Nanobody design against a Nocardioides DUF7674 family protein

Target, the DUF7674 family protein (possibly a single domain of it): MSVRDDSAMMRSSDFVNLVIERVPEAEPKVRENLADNDGELLLHLLMSDLLRLAVSWFDHGMADPLERLLAAVDGGLAEGDDYVKGAVAVSFVDDTGWWESSTQPFIEAWPAGLQAEVDRQRSHRM

Starting nanobody, numbered sequentially along the chain: EVQLVESGGGVVQPGGSLRLSCVASRIDYKLGIMAWYRQTPGNQRDWLATISFHGSADYADSVKGRFTVSRDNAKNTVYLQMNSLRPEDTALYYCRDPLEGYWGQGTLVTVSS

Predicted starting complex, target first:
Amino acid sequence: MSVRDDSAMMRSSDFVNLVIERVPEAEPKVRENLADNDGELLLHLLMSDLLRLAVSWFDHGMADPLERLLAAVDGGLAEGDDYVKGAVAVSFVDDTGWWESSTQPFIEAWPAGLQAEVDRQRSHRM
Amino acid sequence: EVQLVESGGGVVQPGGSLRLSCVASRIDYKLGIMAWYRQTPGNQRDWLATISFHGSADYADSVKGRFTVSRDNAKNTVYLQMNSLRPEDTALYYCRDPLEGYWGQGTLVTVSS
């Protein structure tokens, strides 16, 4: 019998280490976050910076780092604890402005899990 | 459980230098991004520097040009080289894993005039 240990869910530190490992181009944003906040990690602010990177990479045709970043963020949504999931949902997905027609080409490039979160937000805002 | 251990503190004259070291108590704990702080009595800990696993560093304005953070990943050790020390650098110095939130016990640096 297999028992899933709830302590195995991805914490903020696990998510940030995943980003550094998979998307080394984003490491400067992690260091900036720490430097700007007296050495403290502020995950929601970092997530906003990751969104800005993703948008910039989309606009400039940087497909490879974009794909890796979106996969890492998708992993945070899928495997993260409530805090990580919340940061993805609010500071990445909601902050994209998915209700705007101008964001649709960018969102179309998202992994299915992130697109499903857009659908969830659309249906649950009623 | 992980303990970070600072060493290398001591008494030094103004203008002198010291090198601090930071290690983990467990040999299986790999140091990632690491940070240095200092604290004077009655005050909050002040951030000084952060270093990435690959050696890129950021510094507080108060120590730029005088302090250098470095690392030796083969020894799983992070260093703080402190040059041109001033009496106001007298403090308890800490290393920290800022992602996990672990702190060391601190090592005392005294710059006596």

All structures and binding effects described here were predicted by computation, and none was measured in a laboratory.

Round 1. The first substitution was P to L at position 98 in CDR3, where the proline lay against target L34. The variant ranked worse than the starting design and was dropped. The model could not place it reliably, so its contacts were unknown. Leucine is also hydrophobic, but its longer side chain may not have fitted.

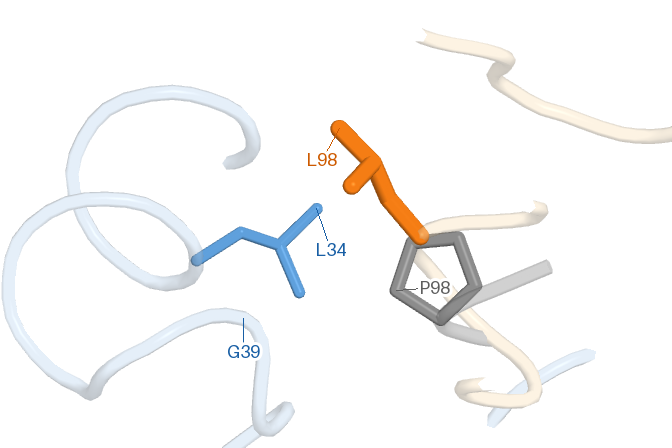
P to L at position 98 near target L34 and G39, with the old side chain gray, the new one orange and target residues blue. In every panel, a dashed line is a polar contact in that particular model; the description keeps to bonds found in a majority of the models.

Round 2. In CDR2, S to D at position 56 replaced a serine resting against target R31. Predicted affinity increased, and this became the working design. The aspartate kept that contact without forming a salt bridge. Attraction to the positive arginine may have outweighed repulsion from nearby target E27.

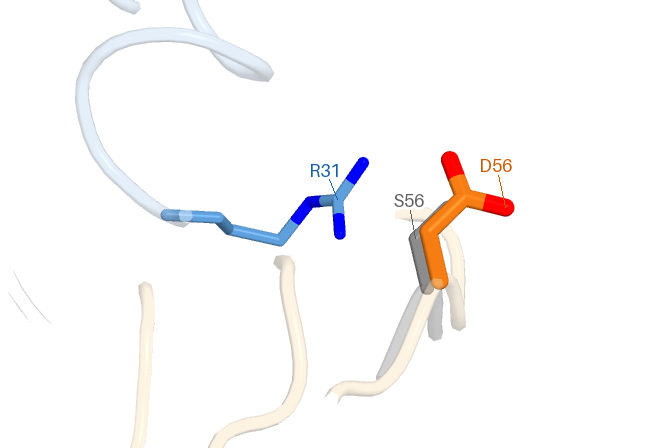
S to D at position 56, beside target R31.

Round 3. Three substitutions came together: H to S at position 54, D to K at position 56 and E to G at position 100. Binder H54 had grazed target E27, D56 had touched target R31, and E100 had formed a salt bridge with target R11 near the like-charged D14. The combination ranked far worse and was discarded. Its binding geometry was uncertain, and no single substitution could be blamed.

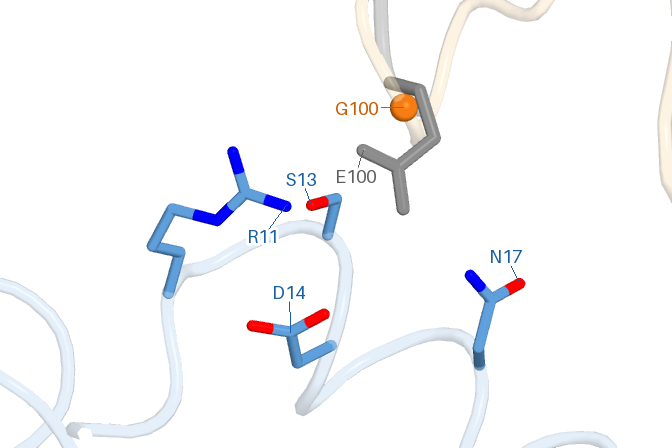
E to G at position 100, with target R11, S13, D14 and N17.

Round 4. D to F at position 56 put an aromatic ring in place of the aspartate near target E27 and R31. By the model, this variant was less likely to bind, so D56 stayed. No dependable complex emerged. Phenylalanine can stack against arginine, but here the negative charge may have been worth more.

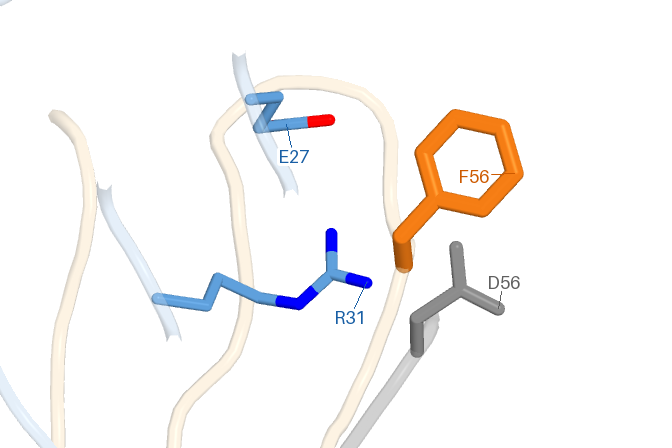
D to F at position 56, with target E27 and R31.

Round 5. D to K at position 56 reversed the charge touching target R31. This was expected to hurt binding and was not kept. The lysine still lay against R31, so repulsion between positive side chains was a plausible cause.

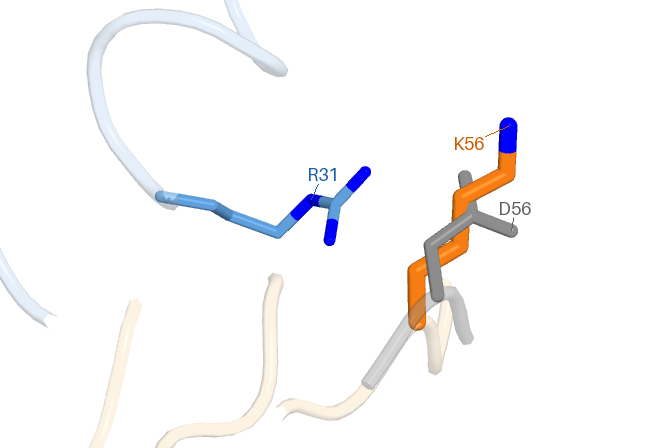
D to K at position 56, next to target R31.

Round 6. P to S at position 98 was paired with E to G at position 100, replacing the CDR3 residues that met target L34 and R11. Predicted affinity decreased sharply, leaving the working design unchanged. The model gave no trustworthy arrangement. Losing both contacts while loosening the loop may have been too costly in this background.

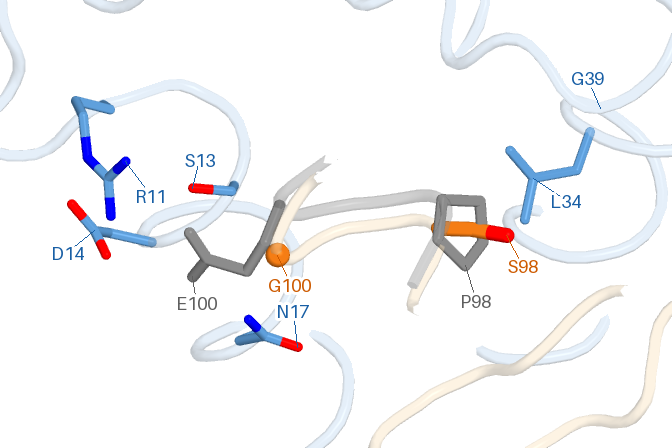
E to G at position 100 and P to S at position 98, overlaid on the earlier pose with target R11, S13, D14, N17, L34 and G39.

Round 7. The substitutions were D to Y at position 58 in CDR2 and E to Y at position 100. Binder D58 had formed a salt bridge with target R31 and touched A35, while binder E100 had paired with target R11. The variant ranked far worse and was set aside. Its contacts could not be established, but neutral tyrosines could not have preserved either salt bridge.

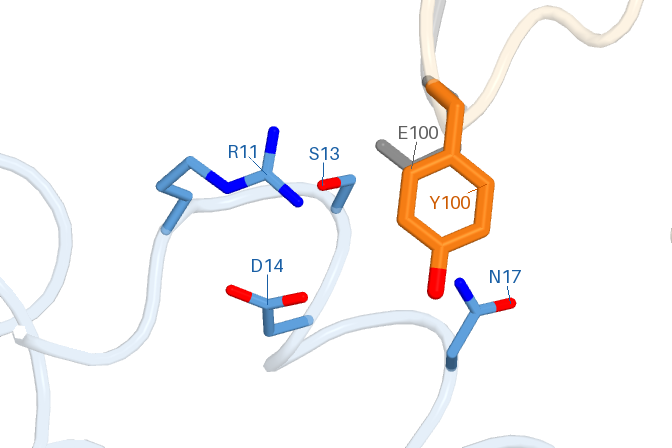
E to Y at position 100, overlaid on the earlier pose with target R11, S13, D14 and N17.

Round 8. D to Y at position 56 offered a ring with a hydroxyl where the aspartate met target R31. Predicted affinity decreased, and the aspartate was retained. Placement was again uncertain. As with phenylalanine, a neutral ring seemed a poor exchange for the charge.

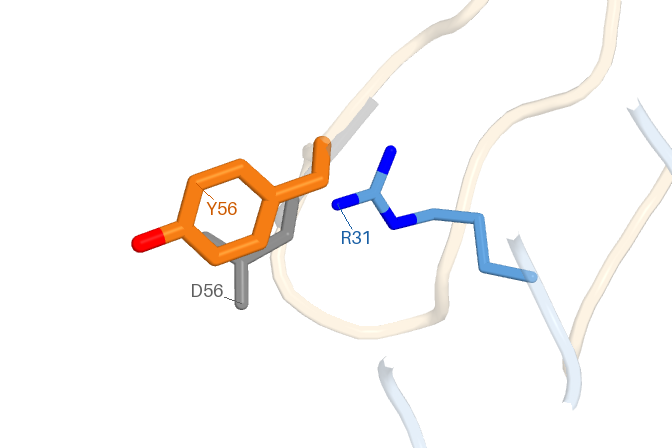
D to Y at position 56, near target R31.

Round 9. F to Q at position 53 accompanied L to Q at position 99. Binder F53 had only brushed target E27, whereas L99 had nestled against target S13, V16 and L41. The model rated the pair much less likely to bind, and it was dropped. No reliable structure resulted. Polar glutamine may have suited the largely hydrophobic patch poorly, though position 53 could also have contributed.

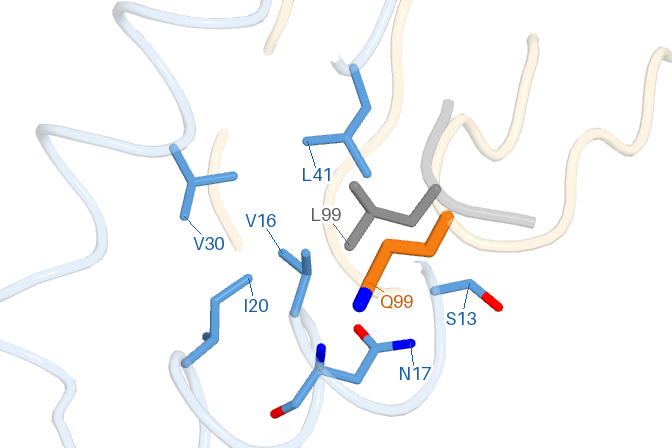
L to Q at position 99, overlaid on the earlier pose with target S13, V16, N17, I20, V30 and L41.

Round 10. This round combined I to E at position 33 in CDR1, S to R at position 52 in CDR2 and E to K at position 100. The old residues had contacted target L34, R31 and R11, respectively. The set was expected to hurt binding greatly and was rejected. With no dependable complex, the reason could only be inferred: an acid would have faced a hydrophobic leucine, and each new positive charge an arginine.

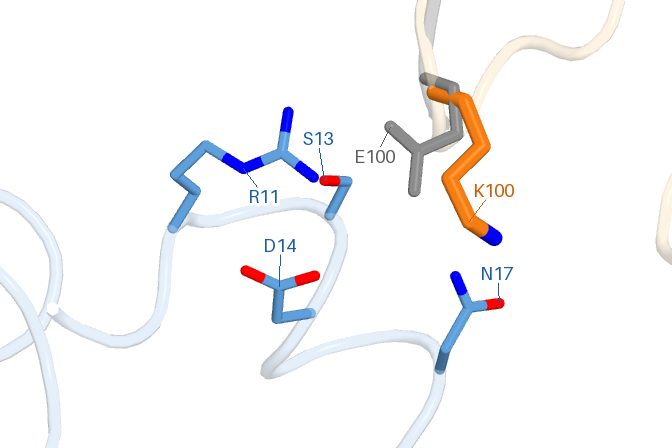
E to K at position 100, overlaid on the earlier pose with target R11, S13, D14 and N17.

Round 11. A to S at position 57 came with D to G at position 58. The alanine had lightly touched target R31, and the aspartate had formed a salt bridge to it. The result ranked far worse and was not carried forward. Its contacts were unresolved. Losing the salt bridge was a likely cause, although the substitutions were not separated.

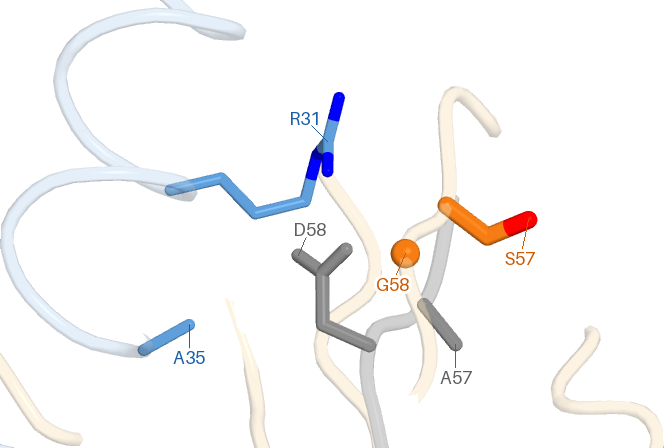
D to G at position 58 and A to S at position 57, with target R31 and A35.

Round 12. T to S at position 50 in CDR2 was joined by D to T at position 58. Binder T50 had skimmed target L34, while D58 had engaged target R31 and A35. Predicted affinity decreased steeply, so both original residues stayed. The model could not settle on a complex. Threonine, like tyrosine and glycine, lacked the charge that R31 appeared to favor at position 58.

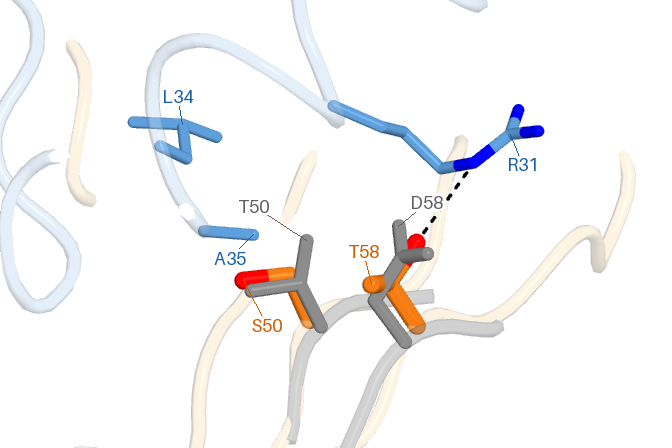
D to T at position 58 and T to S at position 50, with target R31, L34 and A35.

Round 13. G to Y at position 32 in CDR1 was combined with E to G at position 100. The glycine had made no consistent contact, and the glutamate had paired with target R11 near D14. This variant ranked far better and became the working design. Binder Y32 lay against target N17, I20 and E21, while G100 just reached target S13. Elsewhere, binder D56 lost contact with target R31, D58 left target A35, and framework Y37 traded a hydrogen bond to target D38 for contact with G39. The ring's new helix contacts plausibly drove the gain, since G100 had also appeared in two much poorer variants, but neither substitution was tested alone.

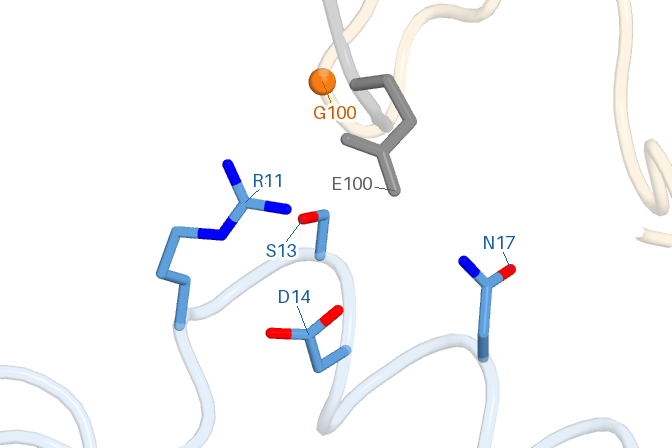
E to G at position 100, shown with target R11, S13, D14 and N17.

Round 14. P to W at position 98 and L to I at position 99 altered the residues touching target L34 and the patch of S13, V16 and L41. By the model, binding became much less likely, and the pair was discarded. Binder W98 touched target L34 and A35, while I99 lost target L41 and gained N17 and V30. Binder K30 and Y32 gained polar bonds to target E21, but binder I33 shifted from target L34 to R31, and Y37 lost target G39. The bulkier, reshaped loop may have displaced its neighbors.

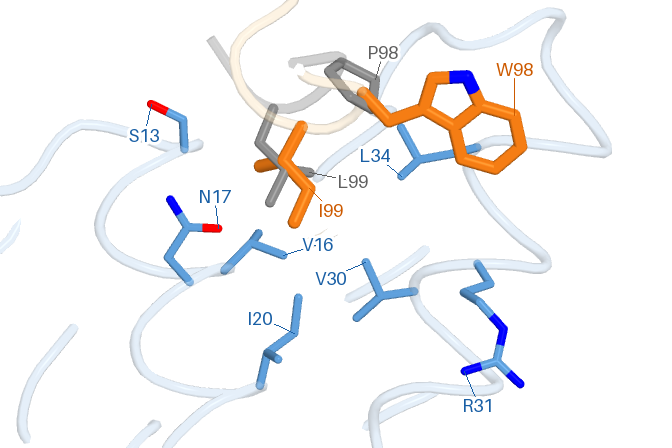
L to I at position 99 and P to W at position 98, with target S13, V16, N17, I20, V30, R31 and L34.

Round 15. D to G at position 56 removed an aspartate now notable only for lying near like-charged target E27. The variant ranked worse and was not kept. The glycine grazed target R31, binder S52 gained contacts with target E27 and R31, including a hydrogen bond to E27, and binder Y37 lost some contact with target G39. These shifts did not clearly explain the decline.

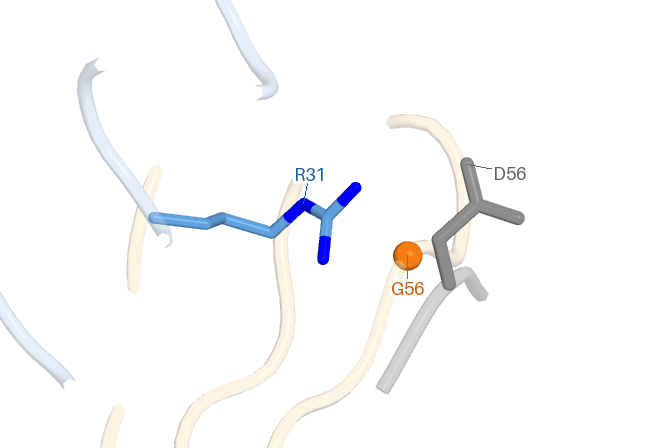
D to G at position 56, alongside target R31.

Round 16. The substitutions were S to Y at position 52, D to G at position 56 and P to S at position 98. Binder S52 had brushed target E27 and R31, D56 had sat near E27, and P98 had touched target L34. Predicted affinity increased, and all three entered the working design. Binder Y52 lay against target E27 and R31, while G56 and S98 only grazed target R31 and G39, respectively. Binder K30 and Y32 gained polar bonds to target E21, and F53 reached target I20. Framework Y37 and W47 lost contacts with target G39 and A35. Because G56 alone had ranked worse, the gain presumably depended on its companions, perhaps with glycine making room for the tyrosine.

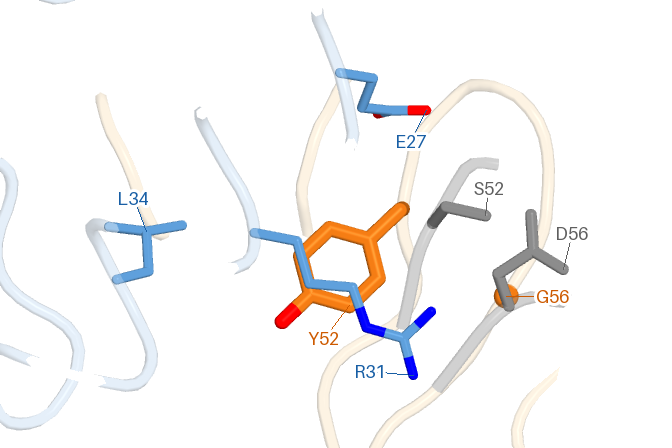
S to Y at position 52 and D to G at position 56, with target E27, R31 and L34.

Round 17. Y to S at position 52 was paired with H to S at position 54. The tyrosine had covered target E27 and R31, while the histidine now touched target P24 and made hydrogen bonds with I20 and E27. The pair ranked far worse and was dropped. Both serines hydrogen-bonded to target E27, and S52 still touched R31, but position 54 lost target I20 and P24. Binder F53 also lost target I20 and E21, and A57 lost its backbone hydrogen bond to target R31. Small side chains probably could not fill this surface as the rings had.

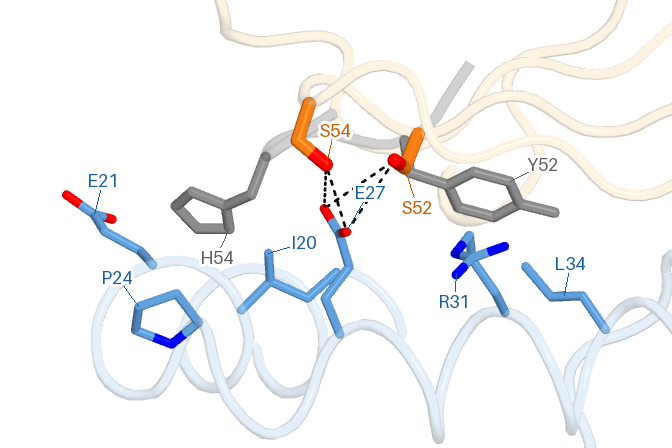
H to S at position 54 and Y to S at position 52, with target I20, E21, P24, E27, R31 and L34.

The best design came from round 16. It ranked far better than the start, had a confidently predicted interface, and carried the new residues Y32, Y52, G56, S98 and G100.

Final nanobody: EVQLVESGGGVVQPGGSLRLSCVASRIDYKLYIMAWYRQTPGNQRDWLATIYFHGGADYADSVKGRFTVSRDNAKNTVYLQMNSLRPEDTALYYCRDSLGGYWGQGTLVTVSS

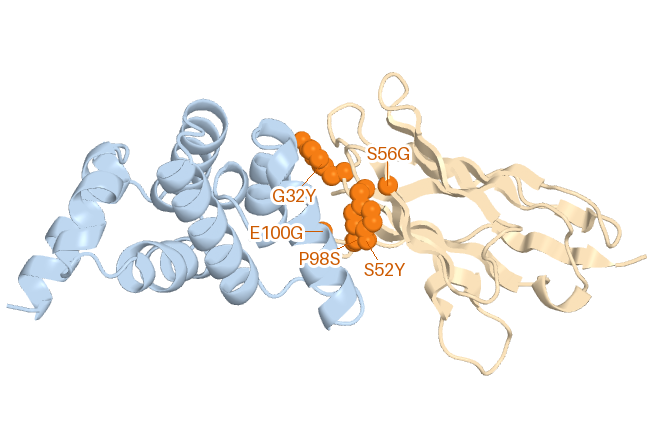
The whole final complex, with the target pale blue, the binder pale orange and side chains that differ from the start as orange spheres.

The predictions favored a binder that covered the target's helices with rings: Y32 against target N17, I20 and E21, Y52 against E27 and R31, F53 against I20 and E21, and H54 against P24 and E27. Aliphatic side chains suited the hydrophobic surface, with binder I33 on target I20, V30 and L34, and binder L99 on target S13, V16, L34 and L41. Opposite charges completed the interface, pairing binder K30 with target E21, D58 with target R31, and R96 with target E40. Most of these preferences rested on modelled contacts or combined substitutions.

The predictions argued against bulky residues at binder position 98, and against aromatic or positive ones at 56, where aspartate did best among single substitutions and glycine succeeded only in combination. They also disfavored combinations that removed the acid at 58, made 33 or 99 polar, or shrank 52 and 54 together. The salt bridge to target R11 was dispensable in designs carrying Y32.